# Nanobody variants against Streptococcus Sigma-70 region 2

Target, Sigma-70 region 2 from Streptococcus: MSANRDDYYKKEYERIVNRFIWNISIYGSMSDCYDACYQEAVDEIEKLYEKAYGSEDITSGLRNWALNTIKRYYLMNKKKVSEWVS

Starting nanobody, numbered sequentially: QWQLVESGGGLVQAGGSLRLSCTASGFTSPPYIMGWYRQTAGNEREWVAAIDKNGITKYADSVKGRFTISRDNAKNTVYLQMNSLKPEDTAVYYCAAILPDRDEDWTIIRYWGQGTPVTVSS

Co-folded model of the target and the binder:
Amino acid sequence: MSANRDDYYKKEYERIVNRFIWNISIYGSMSDCYDACYQEAVDEIEKLYEKAYGSEDITSGLRNWALNTIKRYYLMNKKKVSEWVS
Amino acid sequence: QWQLVESGGGLVQAGGSLRLSCTASGFTSPPYIMGWYRQTAGNEREWVAAIDKNGITKYADSVKGRFTISRDNAKNTVYLQMNSLKPEDTAVYYCAAILPDRDEDWTIIRYWGQGTPVTVSS
Repeated sequence: MSANRDDYYKKEYERIVNRFIWNISIYGSMSDCYDACYQEAVDEIEKLYEKAYGSEDITSGLRNWALNTIKRYYLMNKKKVSEWVS
Repeated sequence: QWQLVESGGGLVQAGGSLRLSCTASGFTSPPYIMGWYRQTAGNEREWVAAIDKNGITKYADSVKGRFTISRDNAKNTVYLQMNSLKPEDTAVYYCAAILPDRDEDWTIIRYWGQGTPVTVSS
């Protein structure tokens, strides 16, 4: 089975996105994490893209997917009246 | 309608163990994440442990190696096994269910129960 750079980058972009979603799910929009975790995810995605020299055809789509996904979750939950329900 | 029912709290000596349980019912879809938070008087609730729908677990640094979260899908129950308990683990423990809502709005909704008190004496 081919374990190549494309599989590596796919897993890494997914890991960054999943970590962000976990963090905002766990800590919520009122925590110090919210904006910082978003910026860290953006920064990590861009660093991963810079590392992908020579594979931009494949990693450009992954980068765009990752940025769009975290942006949608970030914006939808930023100042939302989403309270803890008990 | 929906319920989250915690049990298993109590008084235990330092170094001892407790197992917390949380049974979920009445949710329209399975929670994306289930987990545990704890709260001491005068402080905000802090996250302790979580498990997602795929069985992936994560823990707060303060409990890694001592606490284990697990689930029993047949019983709709999540467990927190707490070993090597310390007085600083004393808190009210809250079960939480966290749903990312439907795909069309990316909203995250959080539910939690009434809490189960845990006291660890020195």

All structures and binding outcomes here are computed predictions, not measurements.

## Step 1

Q: Do R110G and Y111K, in the binder's CDR3, leave binding intact?

A: No, predicted binding is severely impaired. In the starting design, our first baseline, R110 hydrogen-bonds to the backbone of target I24, S25 and V85 and rests on target W84, while Y111 meets target V85. The variant has no reliable pose. Losing arginine's reach is a plausible cause, though neither mutation is tested alone.

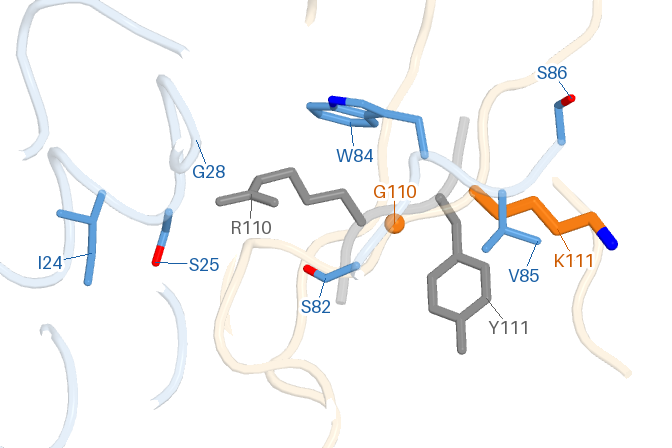
R110G and Y111K overlaid on the earlier pose near target I24, S25, W84 and V85, with old side chains gray, new ones orange and target residues blue. In every panel, a dashed line is a polar contact in that particular model; the discussion ignores those that don't recur across predictions.

## Step 2

Q: Could you check whether I98Q in CDR3 gives the target a stronger partner?

A: No, a far weaker one is predicted. Binder I98 lies against target S25, and the variant cannot be placed with confidence. This spot probably favors a compact nonpolar group over an amide that needs hydrogen-bond partners.

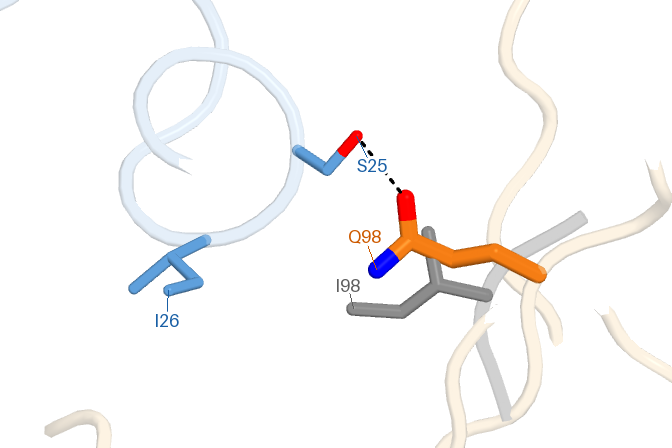
I98Q beside target S25 and I26.

## Step 3

Q: Quick check on A50Y in CDR2: gain, loss, or wash?

A: A predicted loss. The methyl group of binder A50 sits against target W22. With tyrosine, no dependable pose emerges, which suggests too little room for a ring.

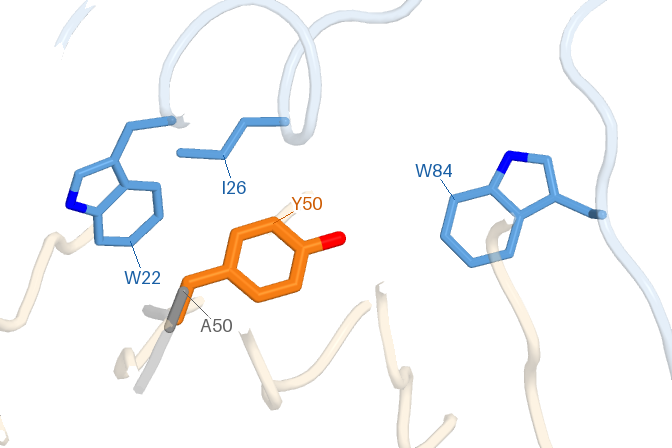
A50Y with target W22, I26 and W84.

## Step 4

Q: Were the binder to carry D52N in CDR2, how would it fare?

A: Likely on par with the baseline, so D52 stays. Aspartate and asparagine are similar in shape and both lean on target W22, so the charge appears to matter little.

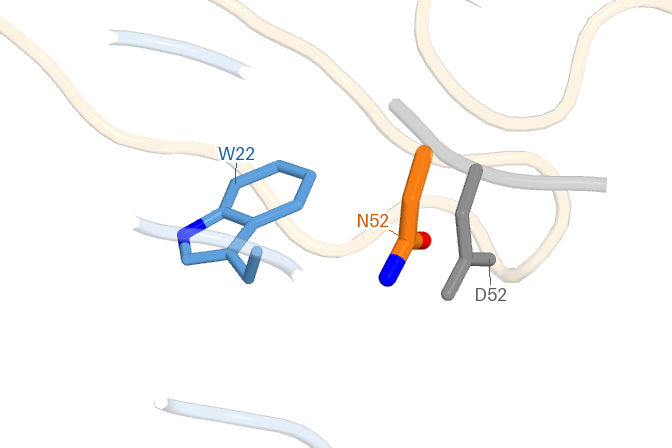
D52N next to target W22.

## Step 5

Q: Does binding survive I98G and Y111V in CDR3?

A: No, it is predicted to fall sharply. The original side chains meet target S25 and V85 respectively, and the variant's placement is uncertain. Glycine may leave a gap and loosen the loop, but valine's share is unknown.

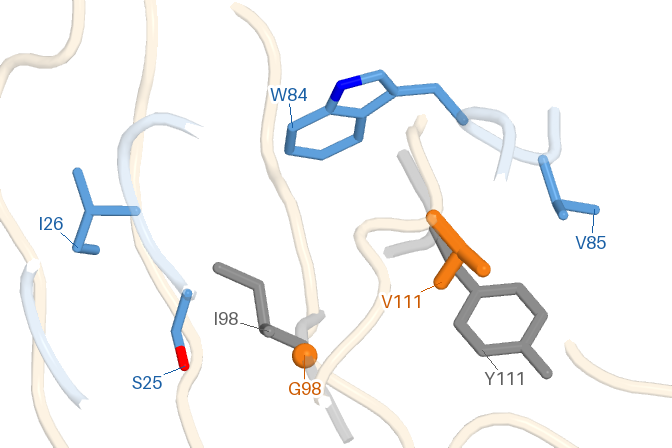
I98G and Y111V overlaid on the earlier pose near target S25, I26, W84 and V85.

## Step 6

Q: Does Y111F make the binder a stronger partner than the baseline?

A: No, an equivalent one is predicted, and Y111 stays. Either ring lies against target V85, so the hydroxyl seems dispensable.

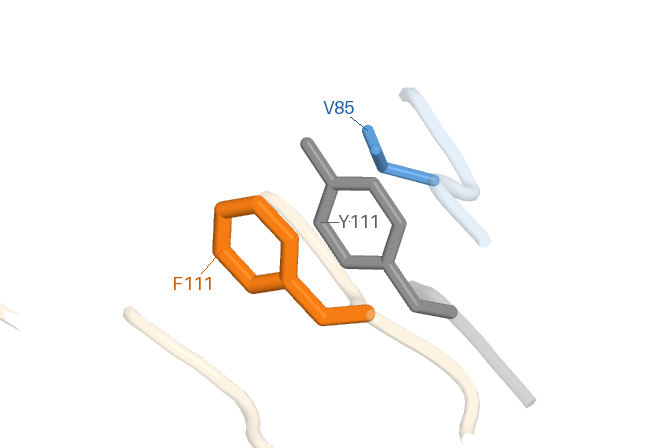
Y111F beside target V85.

## Step 7

Q: Y32F, A50R and I108V, one in each CDR: gain, loss, or wash?

A: A large predicted loss. In the baseline, Y32 grazes target I21, A50 meets target W22, and I108 nestles among target I24, S25, Y73 and N77. The variant has no trustworthy pose. Crowding by arginine and underfilling by valine could both contribute.

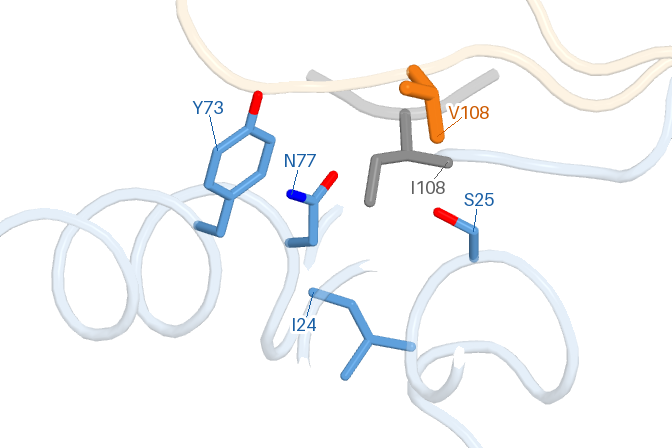
I108V overlaid on the earlier pose among target I24, S25, Y73 and N77.

## Step 8

Q: How would the binder fare with A50F and Y111V?

A: Likely worse than the baseline. The old residues touch target W22 and V85 respectively, while the new contacts cannot be modelled reliably. The result echoes A50Y and fits a shortage of space at binder position 50, although Y111V may add to it.

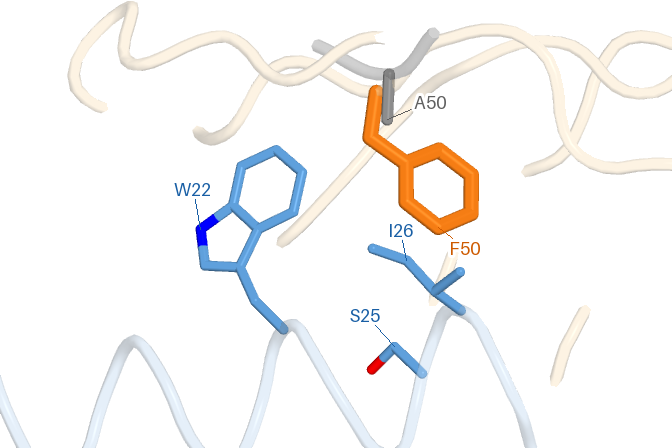
A50F with target W22, S25 and I26.

## Step 9

Q: Do T107S and Y111I in CDR3 leave binding intact?

A: Yes, and predicted binding improves, making this the new baseline. Like threonine, S107 brushes target M76 and N77, and it now also grazes target K80. I111 has only a glancing contact with target V85. Binder W2, Y37 and W106 lose their packing against target S86, W84 and M76 respectively, so the contacts do not explain the gain.

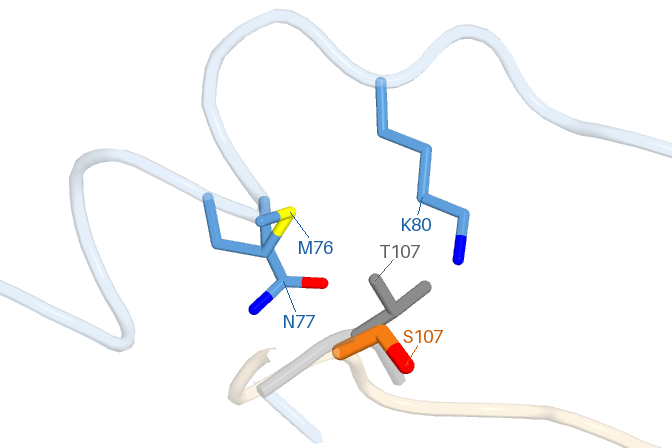
T107S near target M76, N77 and K80.

## Step 10

Q: Could you check whether I108V alone gives the target a stronger partner?

A: No, a much weaker one is predicted. Binder I108 fills the space among target I24, S25, Y73 and N77, and its backbone hydrogen-bonds to that asparagine. Valine is just one carbon smaller, yet it yields no convincing pose, suggesting that a close fit matters here.

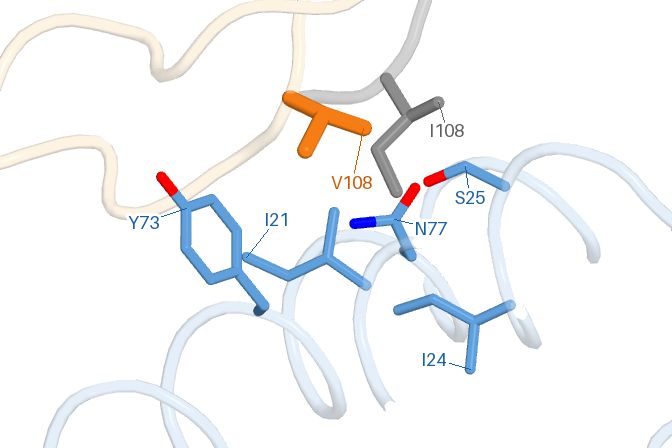
I108V among target I21, I24, S25, Y73 and N77.

## Step 11

Q: Quick check on W106F in CDR3: gain, loss, or wash?

A: A predicted gain, and F106 joins the baseline. Both rings rest against target R72 and Y73, with the same backbone hydrogen bond to target N77. The smaller ring may sit more comfortably on this helix, but the contacts reveal no cause.

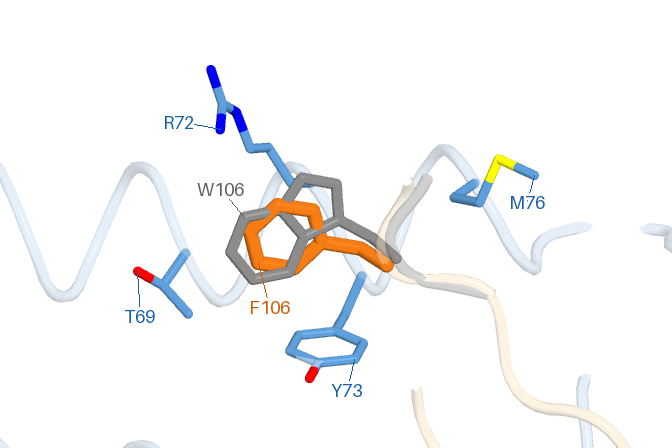
W106F beside target T69, R72, Y73 and M76.

## Step 12

Q: Were CDR3 to carry D101S and S107T, how would the binder fare?

A: Likely worse than the baseline. Binder position 101 trades a backbone hydrogen bond to target Y73 for one from serine, and position 107 loses its light touch on target K80. Hydrogen bonds from binder K58 to target N23 and binder R102 to target N18 also disappear. Either mutation could be responsible.

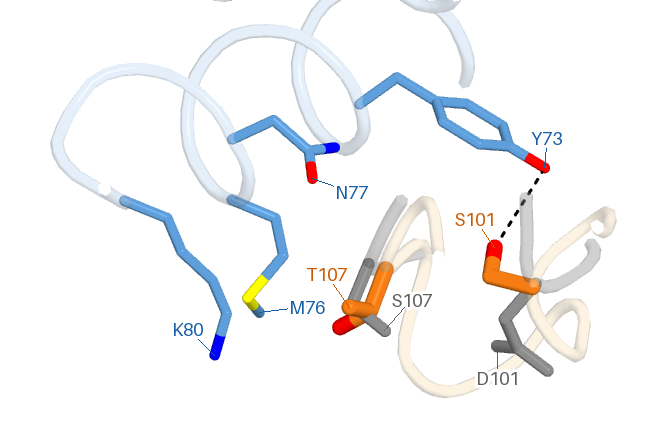
D101S and S107T with target Y73, M76, N77 and K80.

## Step 13

Q: Do D101Y and I108Q leave binding intact?

A: No, they are predicted to impair it badly. Binder D101 bonds through its backbone to target Y73, and I108 packs between the target's helices. No pose is dependable after the change. Polar glutamine probably fills isoleucine's niche poorly, though tyrosine may also interfere.

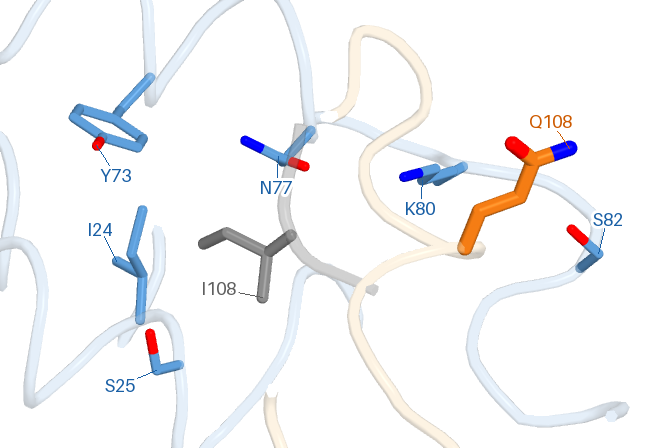
I108Q overlaid on the earlier pose near target I24, S25, Y73 and N77.

## Step 14

Q: Do I33L in CDR1 and R110L in CDR3 make a stronger partner?

A: No, a far weaker one is expected. Binder I33 contacts target W22, and R110 hydrogen-bonds to the backbone of target I24 and S25. The variant cannot be placed reliably. Leucine's side chain cannot donate those bonds, a possible cause alongside the altered branching at binder position 33.

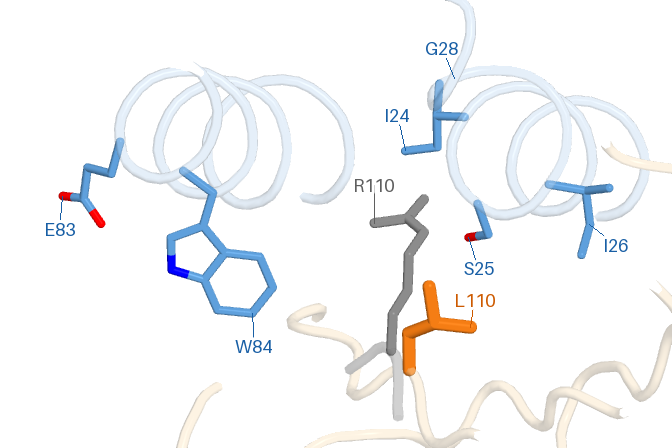
R110L near target I24, S25, I26 and W84.

## Step 15

Q: S107Y with I108L: gain, loss, or wash?

A: A predicted loss. Binder Y107 lies more fully against target M76 and K80, but L108 loses contact with target S25 and the backbone bond to target K80. Elsewhere, binder D52 gains a hydrogen bond to target W22, while binder K58 and D101 lose theirs. The added contacts apparently do not repay the altered fit.

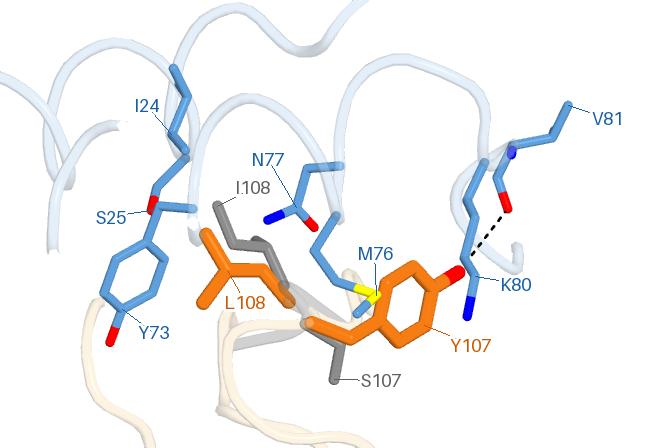
S107Y and I108L with target I24, S25, Y73, M76, N77 and K80.

## Step 16

Q: How would the binder fare with D105T and I108V in CDR3?

A: Likely far worse than the baseline. Binder position 105 skims target M76 either way. V108 keeps its backbone bonds to target N77 and K80 but loses isoleucine's packing, and new contacts, including a salt bridge from binder D101 to target K80, fail to compensate. Given step 10, valine is the probable cause.

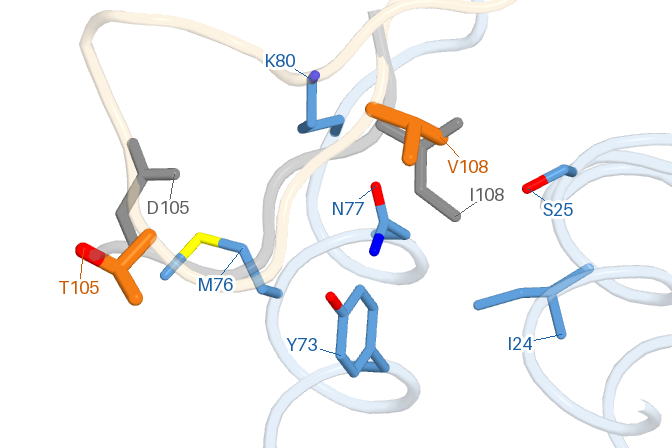
D105T and I108V with target I24, S25, Y73, M76, N77 and K80.

## Step 17

Q: Does binding hold up under A50V, I98F and D101V?

A: No, predicted binding drops steeply. Binder position 50 still meets target W22 and I26, position 98 still meets target S25, and position 101 keeps its backbone bond to target Y73. These contacts do not explain the drop, though extra bulk may strain the fit.

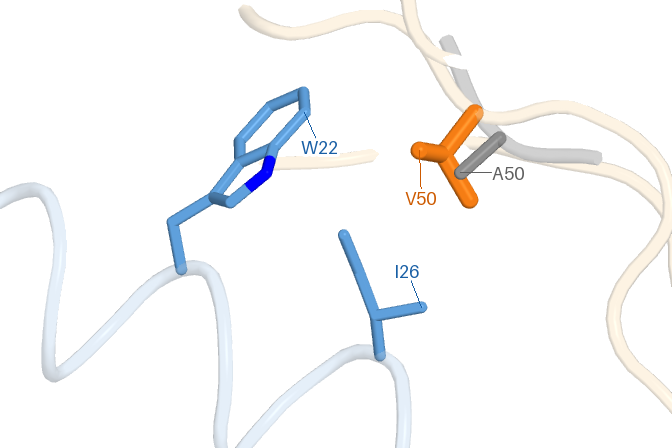
A50V beside target W22 and I26.

## Step 18

Q: Do I51Y in CDR2, with P100I and I111Y in CDR3, give the target a stronger partner?

A: Yes, a stronger one is predicted, and all three enter the baseline. Binder position 51 has no lasting target contact before or after. I100 keeps proline's contact with target Y73 but leaves target I21, against which binder Y32 now packs. The restored Y111 meets target V85, and binder W2 settles against target V85 and S86. This packing may outweigh the hydrogen bonds lost by binder K58 and D101, but no single mutation can be credited.

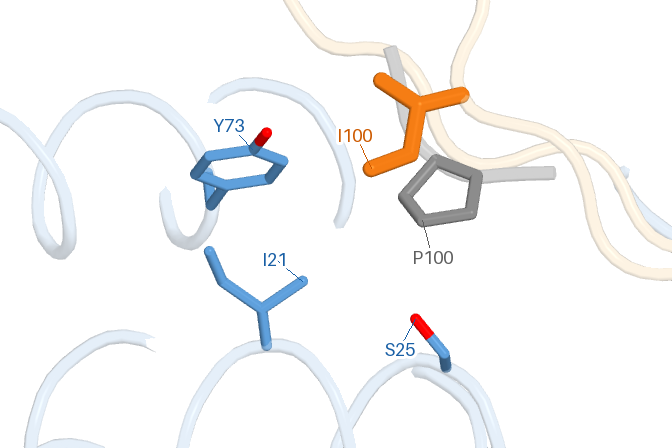
P100I with target I21, S25 and Y73.

## Step 19

Q: Quick check on I98L and I108N: gain, loss, or wash?

A: A large predicted loss. Binder I98 rests on target S25 and I26, and I108 sits among target I24, S25, Y73 and N77. The variant's pose is unresolved. Small, polar asparagine probably suits that niche poorly, while leucine's effect cannot be separated.

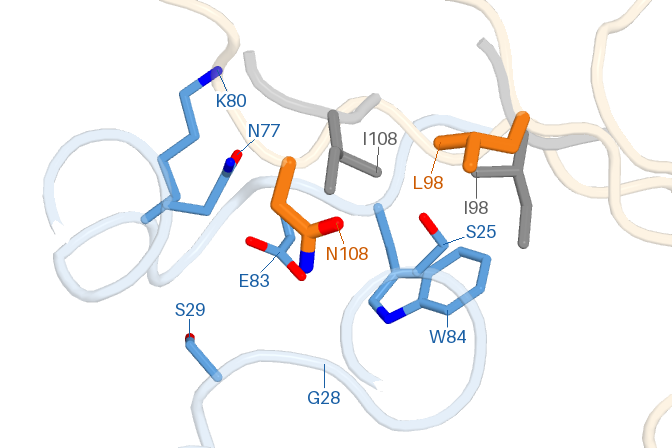
I98L and I108N overlaid on the earlier pose near target S25, N77, K80 and W84.

## The best design and what the target wants

The top-ranked design comes from step 18: QWQLVESGGGLVQAGGSLRLSCTASGFTSPPYIMGWYRQTAGNEREWVAAYDKNGITKYADSVKGRFTISRDNAKNTVYLQMNSLKPEDTAVYYCAAILIDRDEDFSIIRYWGQGTPVTVSS

It differs from the start by I51Y, P100I, W106F and T107S. It is predicted to bind far better, with moderate confidence in the modelled interface.

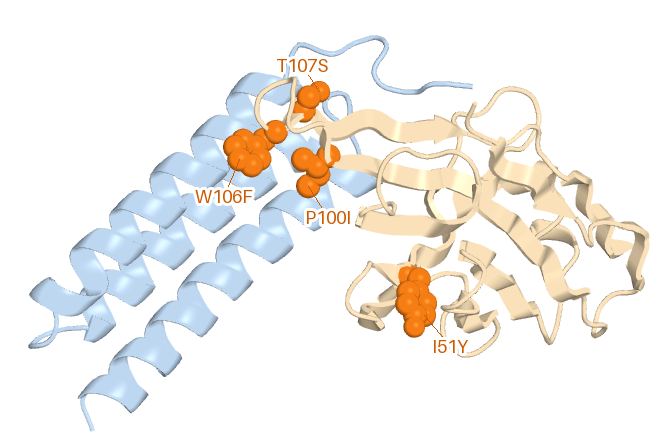
The whole final complex, with the target pale blue, the binder pale orange and side chains that differ from the start as orange spheres.

The predictions most clearly favor isoleucine at binder position 108, among target I24, S25, Y73 and N77. They also favor nonpolar I98 against target S25 and I26, and a small A50 beside target W22, which binder I33, W47 and K58 help surround. Keeping R110 to hydrogen-bond with the target backbone looks favorable too, although it is only changed in combination. The framework, never varied, also contributes: binder Y37 bonds to the backbone of target I26, while binder W2 and W112 hold the target's tail from W84 to S86.

Against target R72 and Y73, the predictions prefer phenylalanine to tryptophan at binder position 106. Binder S107, which finally hydrogen-bonds to target K80, is supported only by combined mutations, as are I100 and Y51. Binder positions 52 and 111 tolerate conservative swaps.

The predictions disfavor bulk at binder position 50, a polar or missing side chain at 98, loss of arginine at 110, and every replacement tried at 108, even valine.